The target is an anti-sigma factor antagonist from Streptomycetaceae, a class of protein that helps control transcription by binding anti-sigma factors. The site considered here sets a problem of mixed chemistry. A strand running from V6 to R10 alternates nonpolar valines with charged E7 and R9, and beside it a helix presents E30, P31, R33, E34, A35 and H38. Acidic residues dominate, but basic ones sit among them, so a binder must pair charges selectively while also covering small nonpolar patches.

Target sequence: MAPLAVEVRRTPSNAAVCTLSGDLDIETLEPAREALDHLLAQRPPALVVDLGRVDFCDSSGLNLLLQTRMAAAEADLPFHLAALSGPVRHLLELTGAKAVFTIHDTVDAALPADR

The binder is a nanobody, numbered sequentially along the chain shown rather than by an antibody scheme.

Starting binder sequence: QVQLQESGGGLVAAGGSLRLSCAASGNILSISSVGWYRQAPGKERELVASITRGGSTRYADSVKGRFTISRDNAKNTVYLAMASLKPEDTAVYYCAAWIWRPVSGPYNTSVLKTYWGQGTQVTVSS

Folding the sequences together gives this model.
């Protein structure tokens, strides 16, 4: 079983970046939810989810991303996905969910300019 | 480095009650969130309940109103009180602790580490 590694950081502009590595599924979902809820509560100027190292994502993983988007929108907090891995990109395309997210090729492209 | 030990499982009749305990070595649970998971034969492991450091709780729909998660930070122990047990609650129950650990980096980078217990069997007979 590939565990999910969850890493968070705050950038110099105080944007929050959550990096998920491994499988995002029903067994690993709650560490990801804990991290995303934690960052949302801090109300950063932007929340970026780095998905470049996600090897597998199922419908429960997608639902978490959708729920996080809705929570961020309610809080008027910019929410971005970045660096989609092949499996995540294919899932978003297959489901039509790609259209509802703001997606960037890289994490750096998703970040506010640092002054 | 972190050890989690579950206890309190066993055989119980439908409608009965059990209280599971998850004891951690050291003072780890006072720093992070803890969850209880279960895995029934042939099924995926699922979150049953979780509790944050601040005391906020989350429950699976299938157990809401019947199960209560609580923590005692002085004892480094998290409890799952299970009431009105049903045969479908039969599973191995695992506790999991999530601990933020700082890592080297140019910014305040942290990783979320997951620690698992070995599991305790709960069997609910009809």

In the starting model, binder CDR3 supplies most of the contact. W98 rests on target E30 and P31, W100 covers V8, A35 and H38, and T109 and V111 lie against E7. The backbones of binder S110 and L112 hydrogen-bond with those of target V8 and V6. From CDR1, S33 hydrogen-bonds to E34; from CDR2, R58 forms a salt bridge with E30, although it also lies close to the like-charged R33. Every structure and every outcome described here is computed, with no experiment behind it, and whether any of these designs really binds is unknown. Each mutant is built on the incumbent, the best design so far, and its mutations carry forward only if it is predicted to surpass that design.

The first mutant combines S33W in CDR1, R58K in CDR2 and T109P in CDR3. Predicted affinity for the target after these mutations is greatly reduced, and the incumbent stays. The old residues bond to E34, bridge to E30 and lie against E7, respectively; the mutant yields no reliable model from which to read their replacements. One plausible factor is the bulk of tryptophan where a small serine sits close to E34, but the three changes cannot be separated.

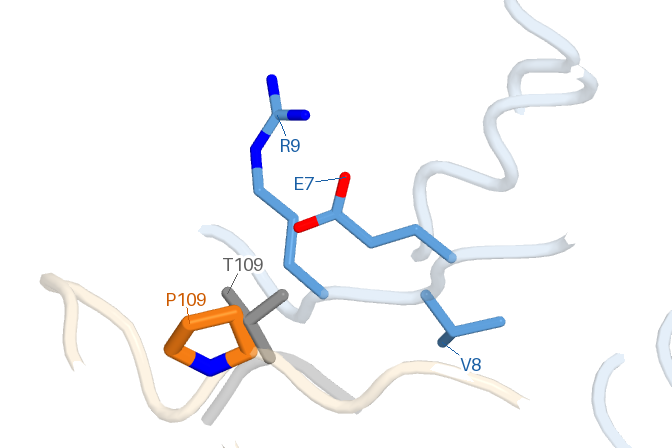
Close-up of T109P near target residues E7, V8 and R9, with the old side chain in gray, the new one in orange and the target's residues in blue. Dashes in these pictures mark polar contacts in a single prediction; the text goes by what most predictions agree on, which may be fewer bonds.

The next mutant carries R58E and T109K. If these are applied to the binder, binding is predicted to go down sharply, so neither is kept. R58 is the partner of target E30 in the incumbent, whereas T109 rests on E7. No trustworthy arrangement emerges for the new pair, but glutamate at 58 would probably repel E30, since both are acidic.

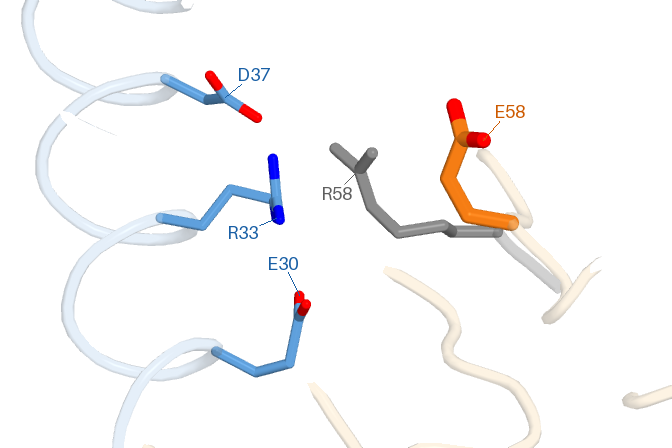
Close-up of R58E near target residues E30, R33 and D37, with the variant laid onto the earlier design's pose.

N108D and T109Y, neighbors in CDR3, come next. The pair is flagged as probably much looser than the incumbent, which remains in place. N108 only grazes V8, R9 and R10 on the target strand, while T109 makes fuller contact with E7. The mutant's interface is not modelled with confidence. The large aromatic ring of tyrosine may be hard to accommodate where threonine fits, though N108D is not excluded as a contributor.

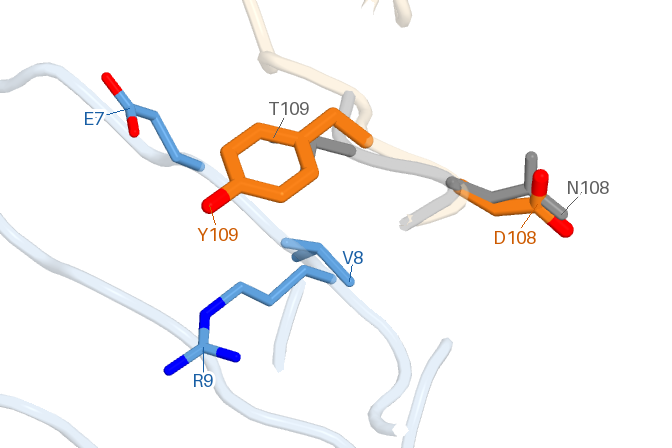
Close-up of T109Y and N108D near target residues E7, V8 and R9.

Another mutant joins S33N, R58G and L112T. For this variant, the interface with the target is predicted to bind far worse, and the incumbent is retained. In that design S33 bonds to E34, R58 bridges to E30, and L112 lies against P31 and E34 while its backbone pairs with V6. The new contacts cannot be read reliably. Glycine has no side chain to replace arginine's charge, which probably costs the link to E30; the other two changes may add to the loss.

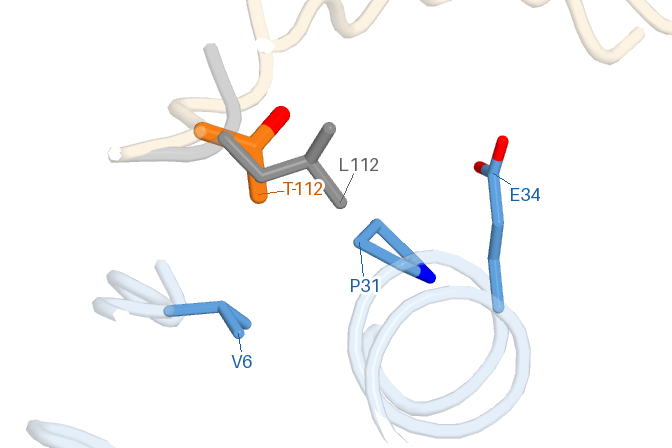
Close-up of L112T near target residues V6, P31 and E34.

R58K, N108D and T114L are then combined. For this variant, predicted affinity relative to the incumbent falls, plainly rather than drastically, and the mutations are dropped. Here the binder shifts on the target. K58 loses steady contact with E30 and R33, D108 still only brushes the strand, and L114 gains no more than a light touch on P3. Elsewhere, binder R53 gains a salt bridge with E34 and W98 reaches L4, but S33 loses its bond to E34, and W98 and L112 give up contacts with E30 and E34. The new salt bridge probably does not make up for the contacts lost in the shift.

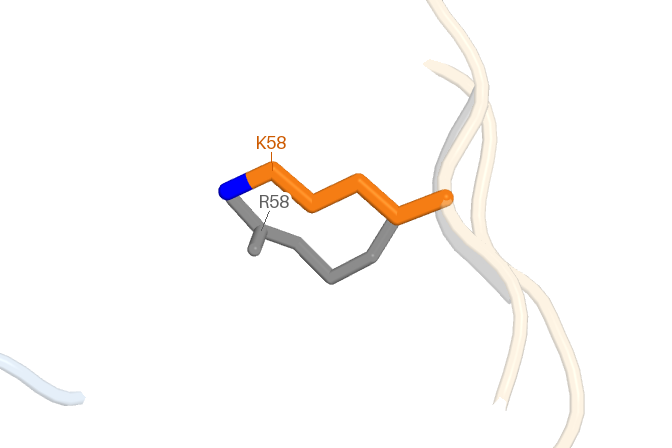
Close-up of R58K with the old binder laid onto the new pose, where no target residue is close enough to be drawn.

A further CDR3 mutant brings together W98R, N108D and S110D. Predicted affinity for the target after these mutations is improved, a plain gain, and all three carry forward into a new incumbent. W98 lies against E30 and P31; R98 instead lies against P31 and E34. D108 brushes the same strand residues as N108 did, and D110 keeps the backbone hydrogen bond with V8. A positive side chain close to acidic E34 is a reasonable source of the gain, but the three mutations arrive together and none can be credited alone.

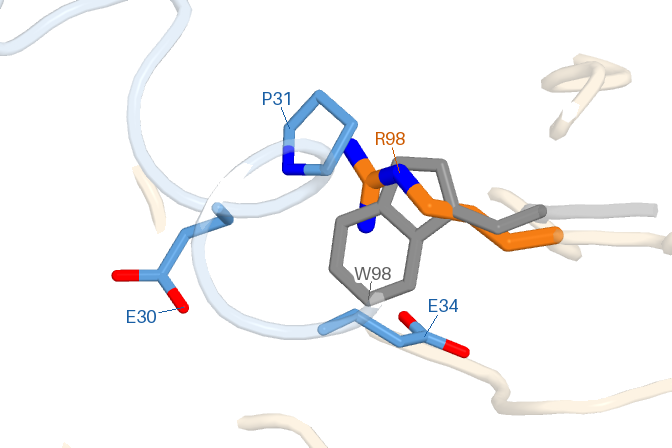
Close-up of W98R near target residues E30, P31 and E34.

On this new background, S32A, S33G and D110G are introduced. If they are applied to the binder, binding is predicted to go down sharply, and the incumbent is unchanged. There, S32 and S33 both hydrogen-bond to E34, and the backbone of D110 bonds with that of V8. The mutant has no dependable model, so the fate of these bonds is unknown. Glycine at 33 has no side chain with which to replace serine's bond, a likely part of the loss.

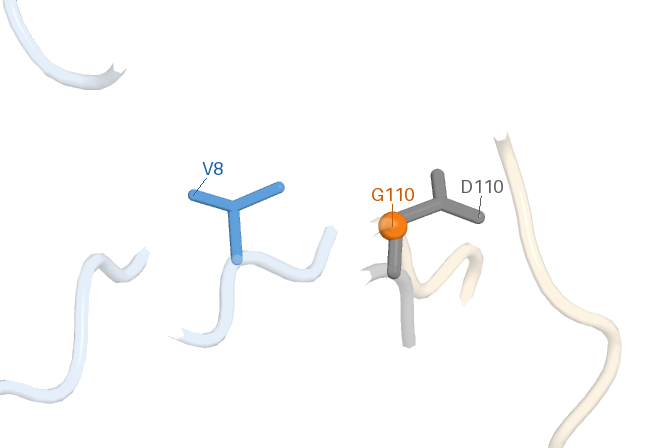
Close-up of D110G near target residue V8.

R58K returns, this time with T109Y. The pair is flagged as probably much looser than the incumbent, and neither mutation is kept. R58 bridges to E30 and T109 rests on E7, but the replacements cannot be placed with confidence. Lysine keeps the positive charge of arginine, so lost charge does not explain the result at 58; the bulk of tyrosine at 109 may matter more.

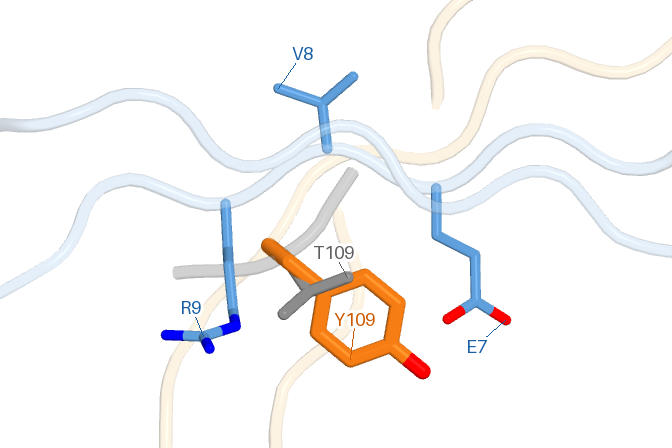
Close-up of T109Y near target residues E7, V8 and R9.

The following mutant contains S33T, D108E and D110V. For this variant, the interface with the target is predicted to bind far worse, so the incumbent stands. Yet T33 keeps the hydrogen bond to E34 and also lies against it, and V110 keeps its backbone bond while adding contact with V8. R98 gains a salt bridge with E34 and contact with E30. On the other side, S32 loses its bond to E34, and E108 touches only V8, lightly. These contacts do not explain so large a fall.

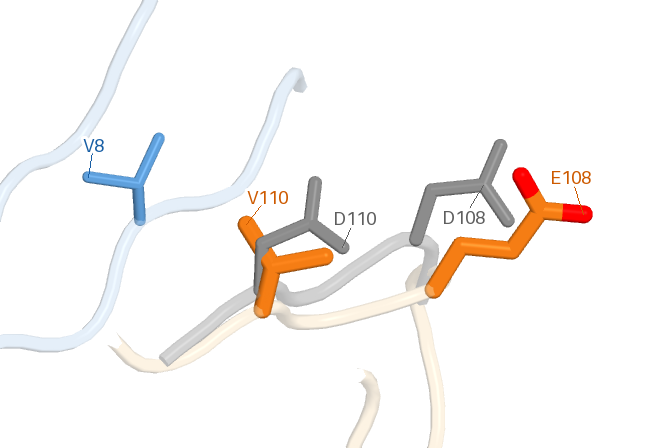
Close-up of D110V and D108E near target residue V8.

D110G appears again, now beside L112F. Predicted affinity relative to the incumbent falls steeply, and both mutations are discarded. The two positions hold the backbone bonds to V8 and V6, and the L112 side chain also covers P31 and E34. Whether any of this survives cannot be judged from the uncertain model. Phenylalanine is larger than leucine and may not fit the same space, though D110G could be equally responsible.

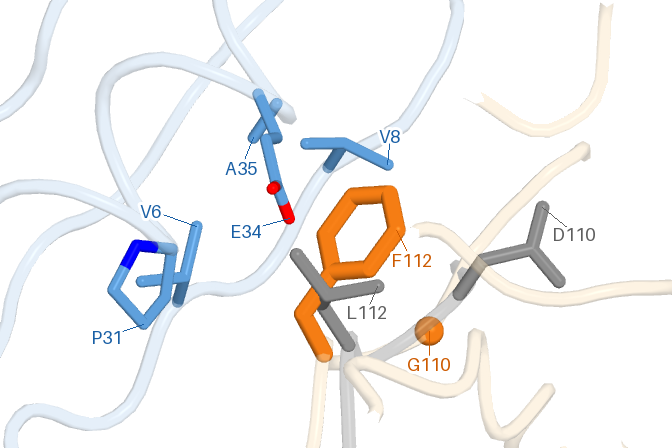
Close-up of L112F and D110G near target residues V6, V8, P31, E34 and A35.

Next, S32L in CDR1 is paired with T109I in CDR3. Predicted affinity for the target after these mutations is improved, again plainly, and both enter the incumbent. S32 hydrogen-bonds to E34; L32 exchanges that bond for contact with E34 and H38. T109 rests on E7 alone, whereas I109 covers both E7 and R9. R98 also gains a salt bridge with E34, while L47 loses contact with E30 and L112 with E34. The larger nonpolar side chains probably help by covering more of the target, but the two effects are not isolated.

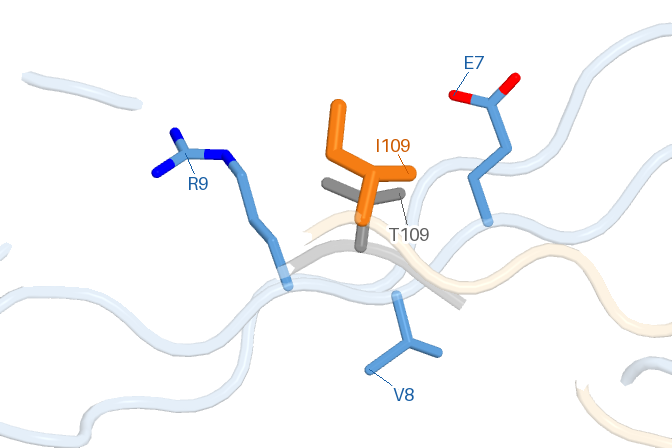
Close-up of T109I near target residues E7, V8 and R9.

L32H, I109L and L112M now alter this incumbent. If they are applied to the binder, binding is predicted to go down sharply, and none is retained. H32 keeps contact with H38 but loses E34, and L109 only skims E7, V8 and R9. M112 preserves the backbone bond with V6 and contact with P31, and adds E34; L47 regains E30. The thinner coverage at 32 and 109 probably outweighs these gains.

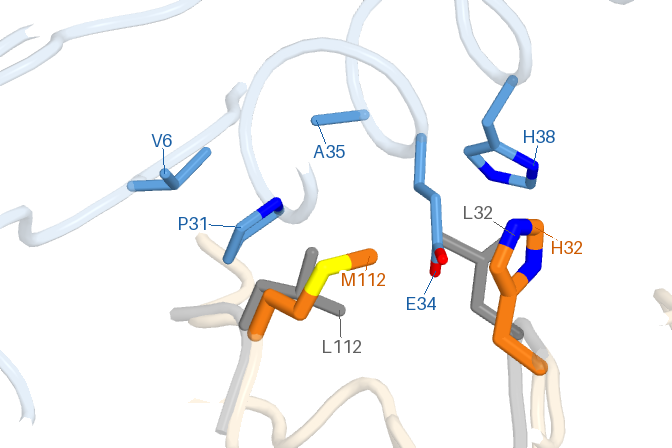
Close-up of L112M and L32H near target residues V6, P31, E34, A35 and H38.

Another mutant combines R58K, R98W and D110E. It is flagged as probably much looser than the incumbent, which is kept. In that design R58 bridges to E30, R98 bridges to E34 and lies against P31, and the D110 backbone bonds with V8. The mutant's own contacts are too uncertain to describe. Tryptophan is uncharged and cannot replace the salt bridge to E34, a likely but not isolated cost.

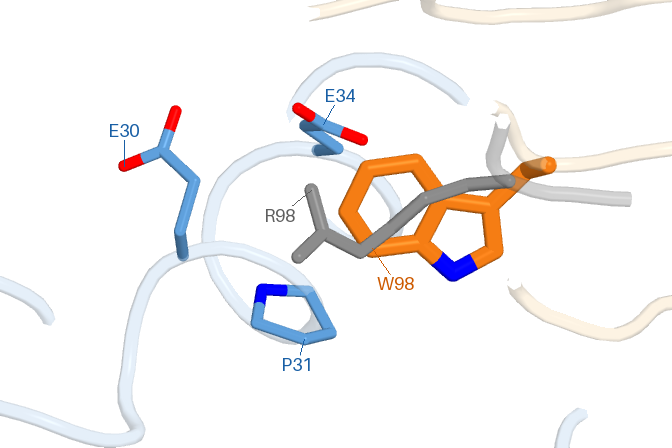
Close-up of R98W near target residues E30, P31 and E34, with the variant laid onto the earlier design's pose.

D108W and L112I follow. For this variant, the interface with the target is predicted to bind far worse, leaving the incumbent in place. D108 merely brushes V8, R9 and R10, whereas L112 rests on P31 and bonds through its backbone with V6. No secure model shows what replaces them. Isoleucine is as nonpolar as leucine, so lost hydrophobicity is an unlikely cause; the bulk of tryptophan at 108 is a more plausible one.

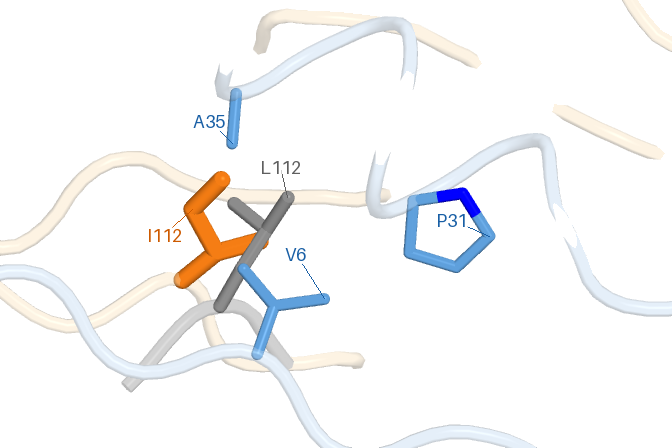
Close-up of L112I near target residues V6, P31 and A35.

Valine then replaces leucine twice, through L32V and L112V. Predicted affinity relative to the incumbent falls steeply, and both leucines stay. L32 covers E34 and H38, and L112 lies against P31. The valine contacts cannot be established, but valine is smaller than leucine and probably fills less of the space at one or both positions.

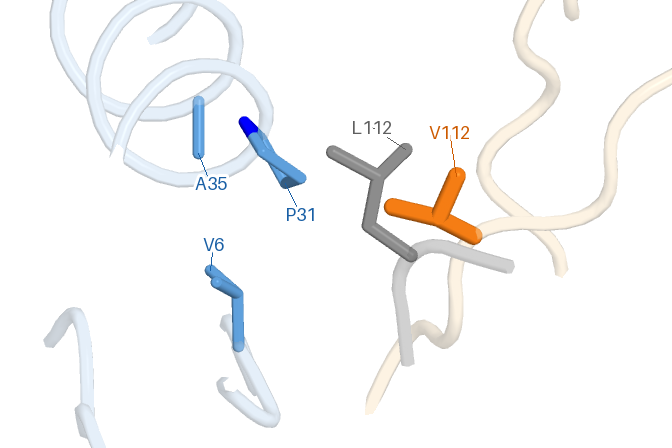
Close-up of L112V near target residues V6, P31 and A35.

L32K, S50R and D110Q form another combination. Predicted affinity for the target after these mutations is greatly reduced, and none is adopted. K32 loses steady contact with the target, including E34 and H38. R50 only grazes E34, where S50 lightly touches both E30 and E34. Q110 keeps the backbone bond with V8, and L47 regains contact with E30. The likeliest cost is the loss of leucine's nonpolar coverage at 32, which lysine's charge does not replace here.

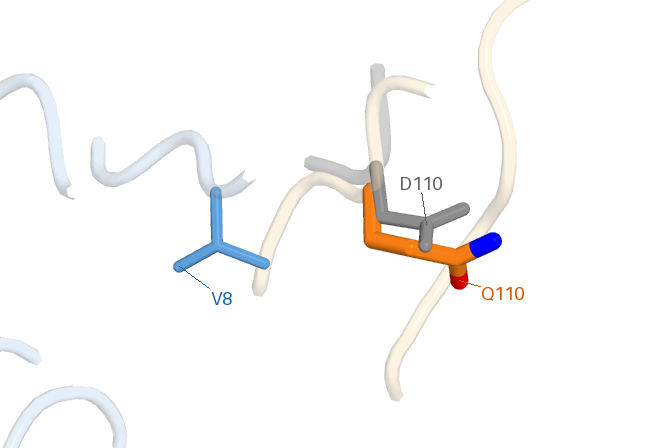
Close-up of D110Q near target residue V8.

The overall best design therefore carries S32L, W98R, N108D, T109I and S110D, and it is predicted to bind far better than the starting binder.

Final binder sequence: QVQLQESGGGLVAAGGSLRLSCAASGNILSILSVGWYRQAPGKERELVASITRGGSTRYADSVKGRFTISRDNAKNTVYLAMASLKPEDTAVYYCAARIWRPVSGPYDIDVLKTYWGQGTQVTVSS

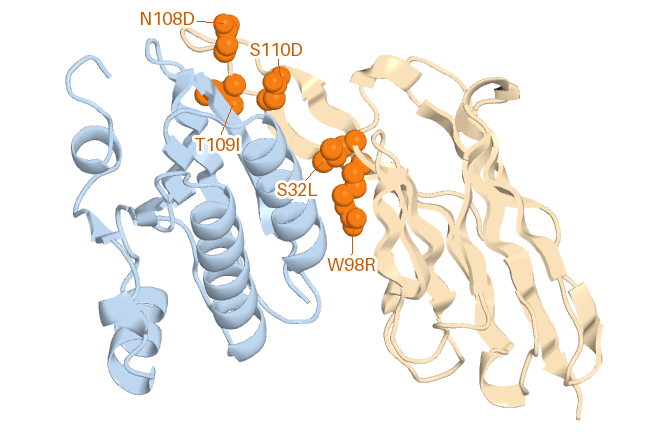
The whole final complex, with the target in pale blue, the binder in pale orange and the side chains that differ from the start shown as orange spheres.

What this target wants, as far as the predictions show, is positive charge placed against its acidic helix and well-fitted nonpolar side chains around it. They favor arginine at binder position 58, facing E30, and at 98, facing E34. Lysine, glutamate and glycine at 58 all occur in weaker mutants, so positive charge alone does not appear sufficient there. At 32, leucine is favored over the serine, alanine, histidine, valine and lysine seen in less favorable designs. Position 33 is best left as serine, which bonds to E34; threonine preserves that bond, yet its mutant still fares badly.

Along the target strand, the predictions favor isoleucine at 109, with proline, lysine, tyrosine and leucine all present in losing combinations. Leucine is favored at 112, where neither smaller, larger nor similarly sized replacements appear in an improved design. Aspartate is favored at 110, but for an unclear reason: valine and glutamine keep the same backbone bond with V8 and still belong to much weaker mutants. Aspartate at 108 makes only light contact, so its own value remains uncertain. W100 and V111 also carry contacts, with V8, A35 and H38 and with E7 respectively, but no substitution tests them. E44 lies close to the like-charged E27, an untested possible weakness.

The main things to avoid are acidic side chains facing E30 or E34, bulky aromatics at 109, and the loss of nonpolar coverage at 32. Because every mutant combines several mutations, these are preferences suggested by the predictions, not separately established effects.